User: Which surface does the nanobody cover on this target, a DsrE family protein from Halobacteriales?

Target: MQVVFHHARREEAEHVLANVENLLGDDTVAVEDVAVVANADGVRTLTARSEHAIRVRTLREDDGVRFAACRNSLRSRDIEASALADGVETVPAGVGELARLQDDGYGYVKD

Starting nanobody: QVQLVESGGGLVQAGGSLRLACIASGRHFSNKSMAWFRQAPGKEREFVAAIAGGDGTTYYGESVKGRFTISRDNAKNTVYLQMNRLKPEDTAVYFCAAAALNRRLLYSPEEYNFWGQGTQVTVSS

The two are predicted to dock like this:
Amino acid sequence: MQVVFHHARREEAEHVLANVENLLGDDTVAVEDVAVVANADGVRTLTARSEHAIRVRTLREDDGVRFAACRNSLRSRDIEASALADGVETVPAGVGELARLQDDGYGYVKD
Amino acid sequence: QVQLVESGGGLVQAGGSLRLACIASGRHFSNKSMAWFRQAPGKEREFVAAIAGGDGTTYYGESVKGRFTISRDNAKNTVYLQMNRLKPEDTAVYFCAAAALNRRLLYSPEEYNFWGQGTQVTVSS
Repeated sequence: MQVVFHHARREEAEHVLANVENLLGDDTVAVEDVAVVANADGVRTLTARSEHAIRVRTLREDDGVRFAACRNSLRSRDIEASALADGVETVPAGVGELARLQDDGYGYVKD
Repeated sequence: QVQLVESGGGLVQAGGSLRLACIASGRHFSNKSMAWFRQAPGKEREFVAAIAGGDGTTYYGESVKGRFTISRDNAKNTVYLQMNRLKPEDTAVYFCAAAALNRRLLYSPEEYNFWGQGTQVTVSS
């Protein structure tokens, strides 16, 4: 099973990350890949200064979760890619990545 | 952070058996694909066996198929390698490896995020 979590609303960061963790701990589901794609204000959750930065790093390093930030959303908020937490990827458009992943068979989970 | 600690290596005569264990620290062990690789002096690292996260499907390198068995105990965060009918050619350092998620190319070392320090297995003739 492959799952992509859409994170667009900064205030939902706790829910998104908790749901990722709940999926990874659910022994009834054979998880092959997990991605989190942030756009709009959700990109702020993926910065190095985010209150969630340690949790993001743990999910990425220990659990193999892929995090991607929308470059259009970063640009419109004057956030440099260098301000992202280590290992967070960027994509040209968050919705483009969501579309590509769903076309590749990822299940979509909204925030 | 995931840490892997191997045990069970040693010296054994040809035809003998050994059981390696690898204890994993960290969370979500049942979702991690686990593998054994080995490296003999002067040779490249060789895939030995893997056990997928989730469904527990097993995979074996051709040189060990029928002689080695990989298994896991998710309650103990442990993966095992039972090595039977050992040959001098099995002499190597055996490394435990873990992939953070269930990856498709379980025979490829690049798919594994975490590695143990290795345990020496020596098979005398």

Expert: The site runs from the end of one helix through a loop into a strand, target Glu21 to Val34, and takes in the end of another helix, around Thr58 to Gly64. All structures and outcomes here are computed predictions, not measurements. Numbering is sequential along each chain, not by an antibody scheme. Each variant changes the binder and is compared with the parent sequence, the best design so far.

User: What does p.Ser30Asp do in CDR1?

Expert: It ranks worse. Neither it nor the starting nanobody is placed reliably on the target, so contacts cannot explain why.

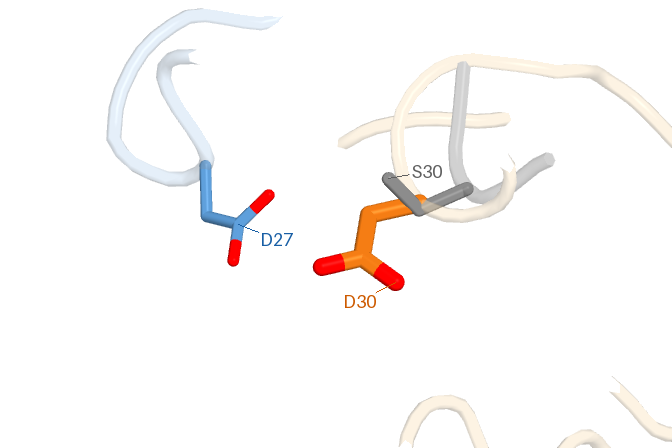
The p.Ser30Asp substitution, with the old side chain gray, the new one orange and target Asp27 blue. These views use one predicted model apiece and draw its polar contacts as dashes; the discussion ignores those that don't recur across predictions.

User: And p.Asn31His/p.Lys32Ser/p.Asn102Gln/p.Arg104Phe, across CDR1 and CDR3?

Expert: This variant comes out behind in the prediction. It removes two positive charges, but with the docking still uncertain, no single substitution can be blamed.

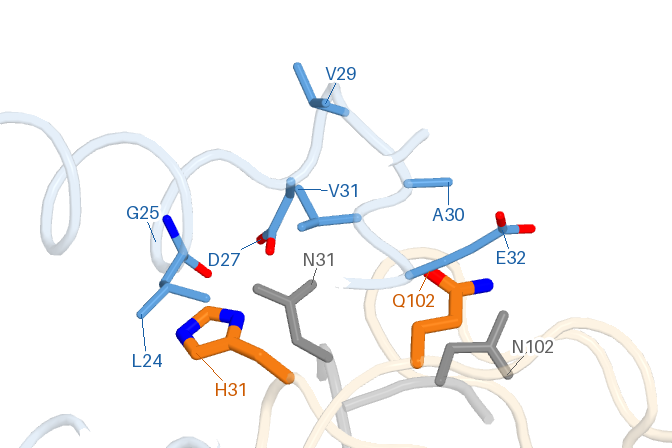
Binder p.Asn31His/p.Asn102Gln with target Leu24, Val31 and Glu32.

User: How about p.Arg27Phe/p.Asn31Gly/p.Ala100Asp/p.Phe114Ser?

Expert: It is predicted to bind worse. The same two loops become more negative, which may suit this acidic site poorly, though there are no dependable contacts to check.

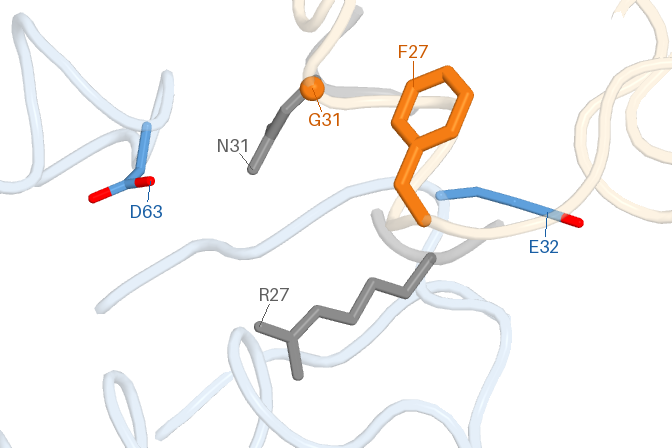
Binder p.Arg27Phe/p.Asn31Gly with target Glu32 and Asp63, the old binder overlaid on the new pose.

User: What about p.Asn31Arg/p.Lys32Arg/p.Leu101Ile/p.Asn102Ser?

Expert: It also ranks worse, and its position remains unsettled. Adding positive charge is not enough in this combination.

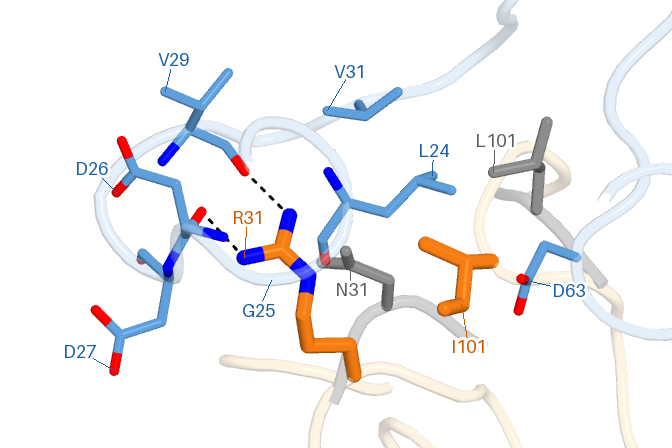
Binder p.Asn31Arg/p.Leu101Ile with target Leu24, Asp26 and Asp63.

User: And p.Arg27Tyr alone?

Expert: The modelled interaction gets weaker. An aromatic ring replaces a CDR1 charge, with no trustworthy structure to interpret. The starting nanobody remains the parent sequence.

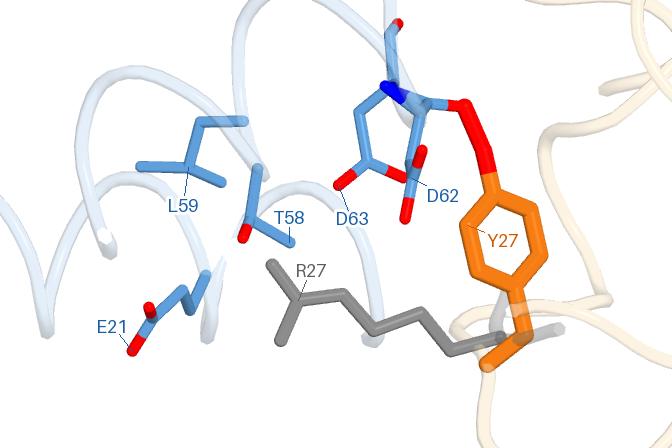
Binder p.Arg27Tyr with target Glu21, Asp62 and Asp63.

User: What happens with p.Ala100Pro in CDR3?

Expert: It ranks better and becomes the parent sequence. The binder now takes a defined position, with its Pro100 against target Asp63. Proline restricts the backbone and may steady the loop in this background.

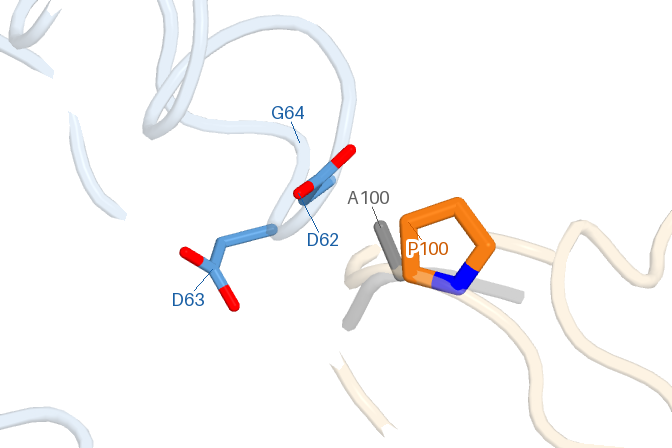
Binder p.Ala100Pro with target Asp62, Asp63 and Gly64.

User: From there, what does p.Arg27Ile do?

Expert: The ranking hardly moves, so Arg27 stays. Its salt bridge to target Asp63 disappears and isoleucine finds no lasting contact, suggesting that this bridge is dispensable.

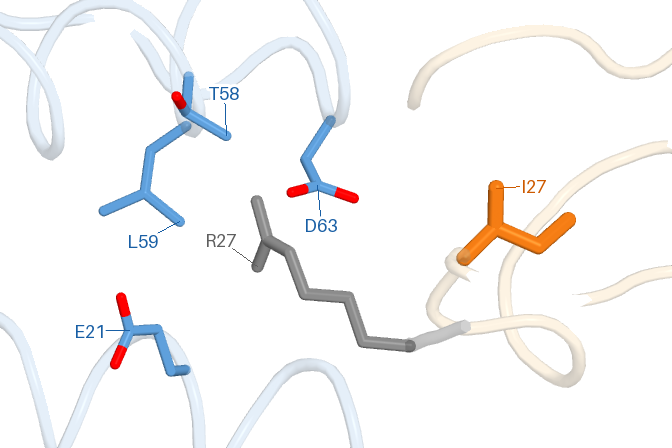
Binder p.Arg27Ile with target Glu21, Leu59 and Asp63.

User: And at the neighbouring position, p.His28Tyr?

Expert: That comes out ahead in the prediction and is kept. Histidine lies against target Glu21, Leu24 and Asp63; tyrosine trades Glu21 for Gly25. The larger ring may cover the helix end better, since glycine leaves room for close approach. Elsewhere, binder Arg27 and Pro100 gain packing against target Asp63 and Gly64 respectively, while binder Lys32 loses its bonds to target Asp62 and Asp63, and binder Leu101 leaves target Val34.

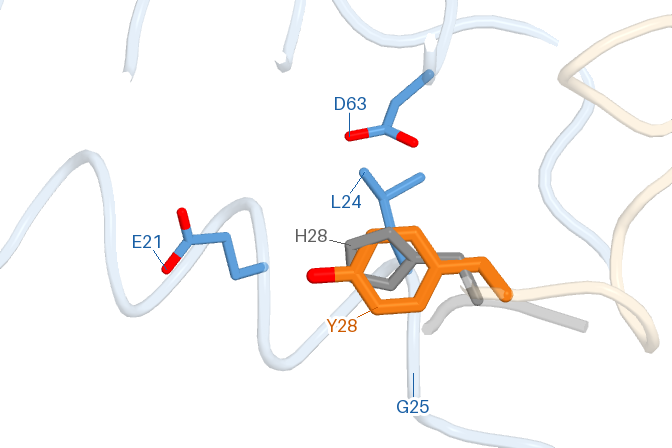
Binder p.His28Tyr with target Glu21, Leu24, Gly25 and Asp63.

User: How does p.Asn31Ser fare?

Expert: It is predicted to bind worse. Binder Asn31 rests against target Val31 and hydrogen bonds to its backbone, whereas serine only grazes target Leu24. Serine is probably too short to reach that backbone, and a restored salt bridge from binder Lys32 to target Asp63 does not make up the difference.

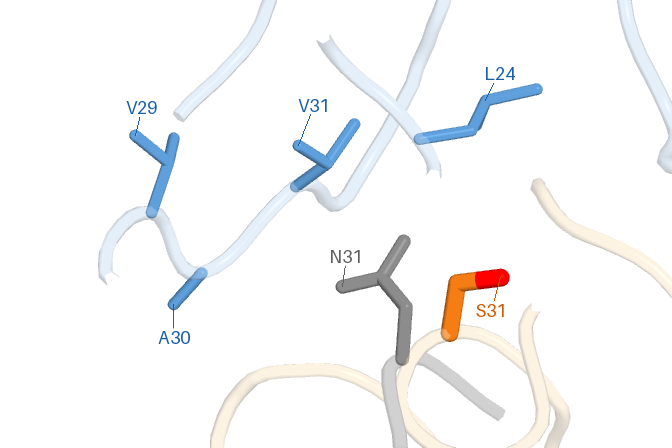
Binder p.Asn31Ser with target Leu24 and Val31.

User: What about p.Asn31Asp/p.Gly54Ala/p.Leu101Met/p.Arg103Leu, spanning all three CDRs?

Expert: It ranks far worse and no longer docks reliably. In the parent sequence, Asn31 bonds to the target loop and Leu101 sits against target Glu32, Asp33 and Gly64, while binder Gly54 and Arg103 make only glancing contact. Aspartate could be repelled by the acidic site, but its effect is not isolated.

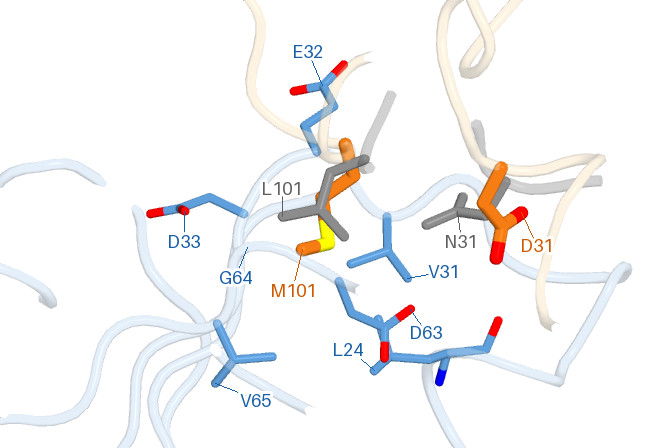
Binder p.Asn31Asp/p.Leu101Met with target Val31, Glu32 and Asp33.

User: And p.Tyr28Gly/p.Asn31Arg/p.Leu101Ile/p.Arg104Ser?

Expert: The modelled interaction gets much weaker, with no clear placement. This removes both the binder's Tyr28 ring and the Arg104 charge that pairs with target Glu32. Either loss could matter, as could the other substitutions.

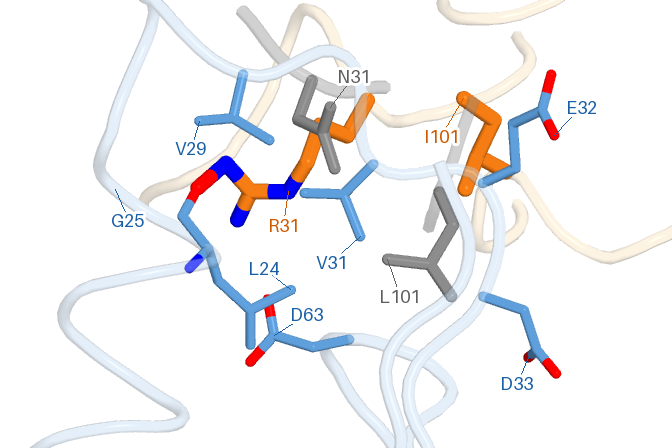
Binder p.Asn31Arg/p.Leu101Ile with target Leu24, Val31 and Glu32.

User: What does p.Arg27Asn/p.Tyr28Asn/p.Leu101Met/p.Asn102Tyr give?

Expert: It comes out far behind in the prediction, again without a dependable structure. It alters residues that cover target Leu24, Glu32 and Asp63, plus binder Asn102, whose backbone bonds to that of target Val31. Their contributions cannot be separated.

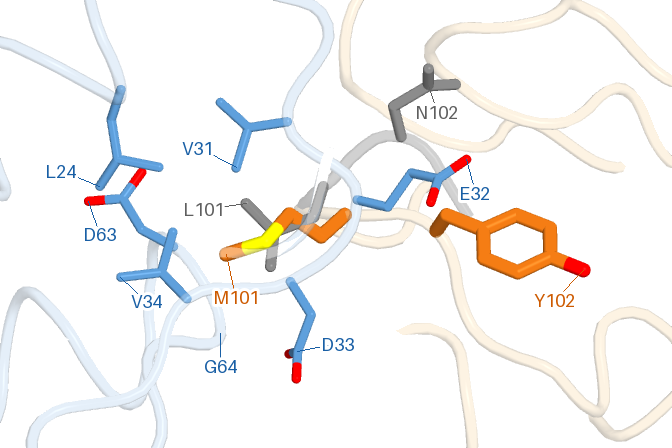
Binder p.Leu101Met/p.Asn102Tyr with target Val31, Glu32 and Asp33.

User: And p.Arg27Ser/p.Tyr28Ser/p.Pro100His/p.Leu101Thr?

Expert: It ranks far worse, leaving the parent sequence unchanged. Binder His100 and Thr101 gain hydrogen bonds to the backbones of target Glu61 and Glu32. However, the serines give up the salt bridge to target Asp63 and packing on Gly25 and Asp63, and threonine leaves target Asp33 and Gly64. The new polar contacts apparently cannot replace the coverage of larger side chains.

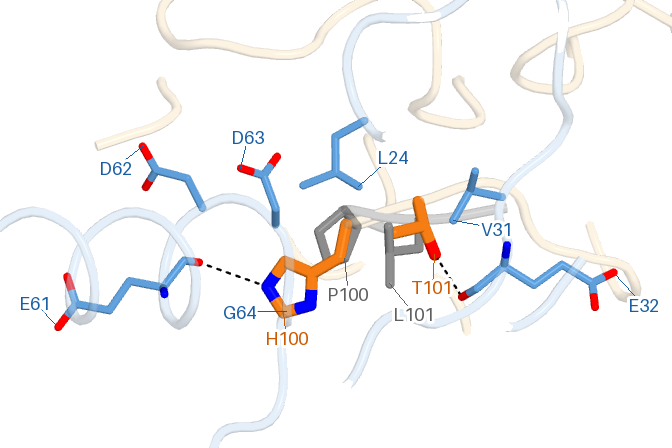
Binder p.Pro100His/p.Leu101Thr with target Glu32, Glu61 and Asp63.

User: What happens with p.Asn31Lys?

Expert: It is predicted to bind better and is carried forward. Lysine still lies against target Val31, adds packing on Leu24, and exchanges the Val31 hydrogen bond for bonds to the backbones of target Leu24, Asp26 and Val29. Its long chain plausibly delivers a positive amine to carbonyl oxygens exposed where the helix ends. Binder Lys32 and Leu101 also gain bonds to target Asp63.

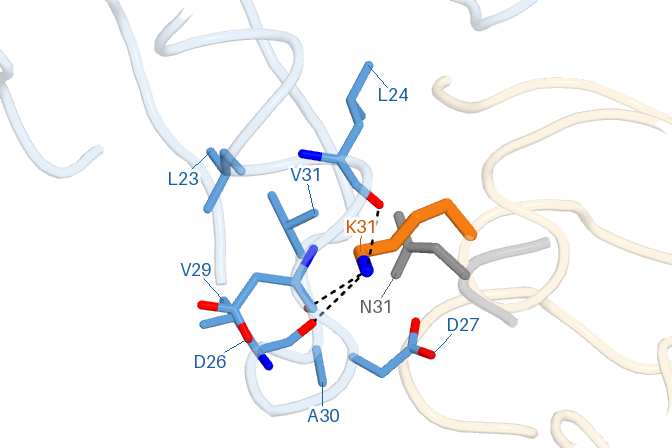
Binder p.Asn31Lys with target Leu24, Asp26, Val29 and Val31.

User: What about the reversion p.Pro100Ala?

Expert: It comes out about level, so proline stays. Alanine still meets target Asp63 but not Gly64, and some polar contacts go, including that from binder Lys31 to target Val29. Proline seems less important now, perhaps because binder Tyr28 and Lys31 help hold the position.

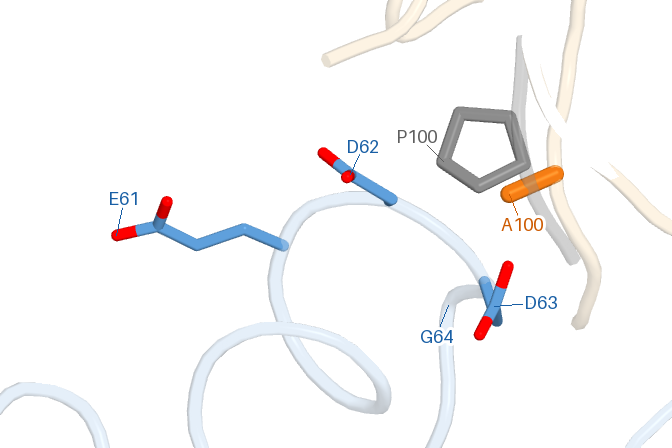
Binder p.Pro100Ala with target Asp63 and Gly64.

User: In CDR2, what does p.Asp55Pro do?

Expert: Predicted binding is about the same, and it is not kept. Binder Asp55 sits near the like-charged target Glu32, while proline makes no stable contact. Removing that possible repulsion brings no evident gain.

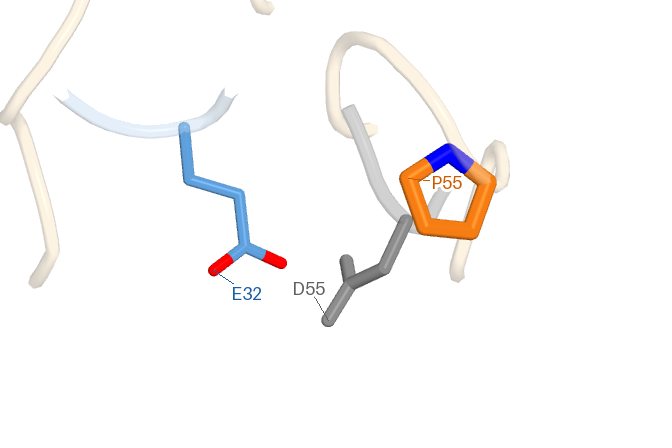
Binder p.Asp55Pro with target Glu32.

User: And p.Asp55Leu?

Expert: It too ranks level, so the parent sequence stands. Leucine removes the charge and just brushes target Glu32, suggesting that this position contributes little.

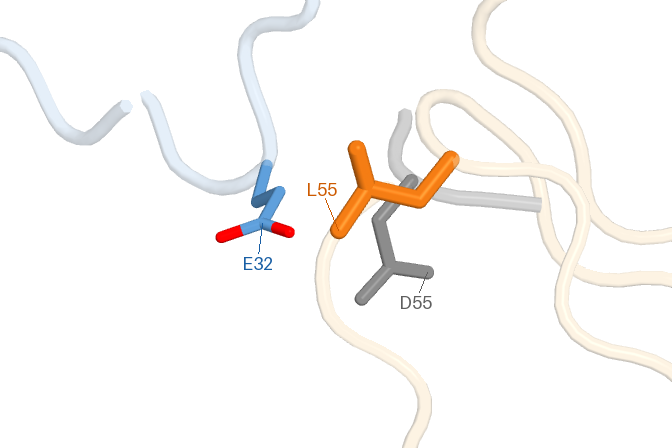
Binder p.Asp55Leu with target Glu32.

User: How about p.Gly54Val/p.Asp55Ser/p.Asn102Glu/p.Leu105Asn?

Expert: The modelled interaction gets stronger, making this the parent sequence. Where binder Gly54 and Asn102 only skim the surface, Val54 packs against target Val29 and Ala30, and Glu102 against target Ala30 and Glu32, with a main-chain hydrogen bond to Val31. Binder Ser55 and Asn105 make no steady contact.

Elsewhere, binder Lys31 reaches the backbone of target Leu23 and binder Val2 meets target Asp62, while binder Lys32 and Leu101 lose their bonds to target Asp63. Valine on a hydrophobic stretch of loop is a plausible source of the gain, but no variant isolates it.

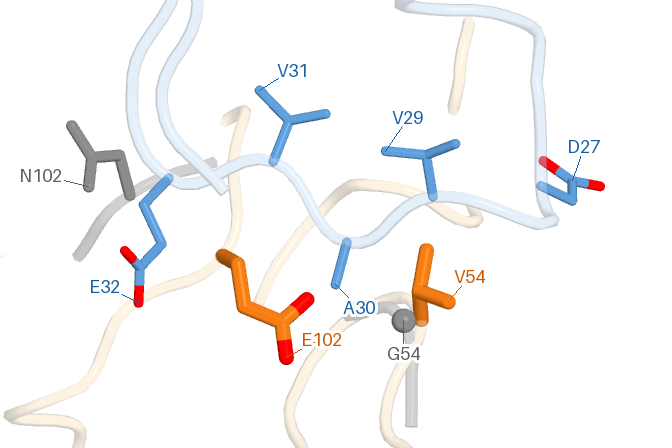
Binder p.Gly54Val/p.Asn102Glu with target Val29, Ala30, Val31 and Glu32, the old binder overlaid on the new pose.

User: And p.Arg27Lys?

Expert: The ranking is essentially unchanged, so arginine stays. It forms salt bridges with target Glu21 and Asp63, whereas lysine scarcely reaches Asp63. As with isoleucine, losing that pairing seems to cost little.

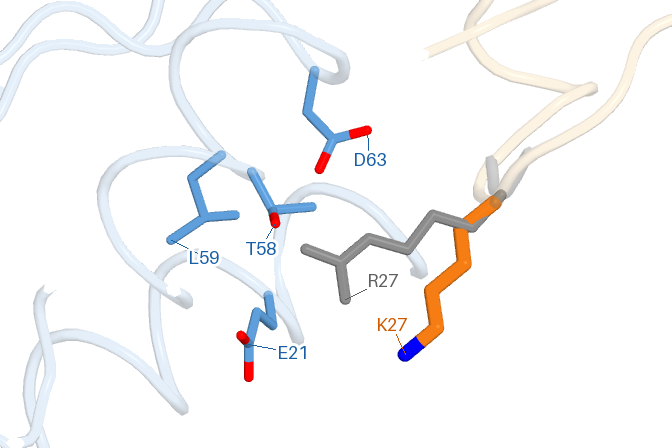
Binder p.Arg27Lys with target Glu21 and Asp63.

User: Which design ranks best overall?

Expert: The one carrying p.His28Tyr/p.Asn31Lys/p.Gly54Val/p.Asp55Ser/p.Ala100Pro/p.Asn102Glu/p.Leu105Asn. It ranks far better than the start, and its interface is predicted with confidence.

Its sequence: QVQLVESGGGLVQAGGSLRLACIASGRYFSKKSMAWFRQAPGKEREFVAAIAGVSGTTYYGESVKGRFTISRDNAKNTVYLQMNRLKPEDTAVYFCAAAPLERRNLYSPEEYNFWGQGTQVTVSS

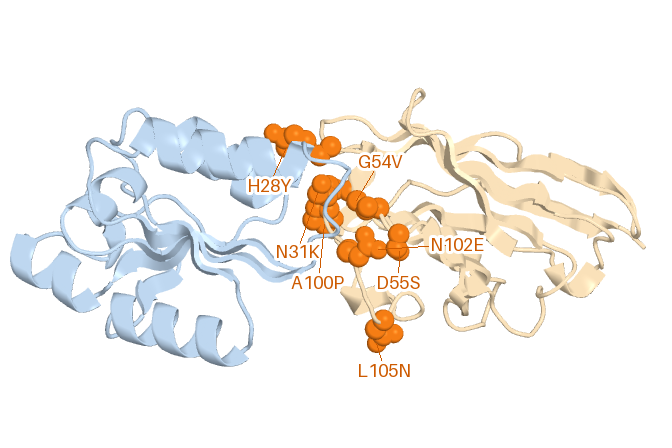
The whole final complex, with the target pale blue, the binder pale orange and side chains that differ from the start as orange spheres.

User: So what does this target want from a binder?

Expert: The predictions most clearly favor two CDR1 features: tyrosine at 28, lying across target Leu24, Gly25 and Asp63, and lysine at 31, donating hydrogen bonds to the backbone where the helix turns into the loop. In CDR3, proline at 100 against target Asp63 helps early, though alanine does about as well later.

Less directly, they favor a small hydrophobic side chain at binder 54 over target Val29 and Ala30, leucine at 101 against target Glu32 and Asp33, backbone pairing from 102 to target Val31, and arginine at 104 opposite target Glu32. Binder Gln1, Val2 and Phe114 complete the interface around target Asp62, while positions 27 and 55 tolerate the single substitutions tried once the binder is docked.

The predictions argue against shortening binder 31 to serine, and against combinations that shrink Tyr28 while replacing Leu101. Although the site is acidic, they appear to favor close packing and well-placed bonds to the target backbone over simply adding salt bridges.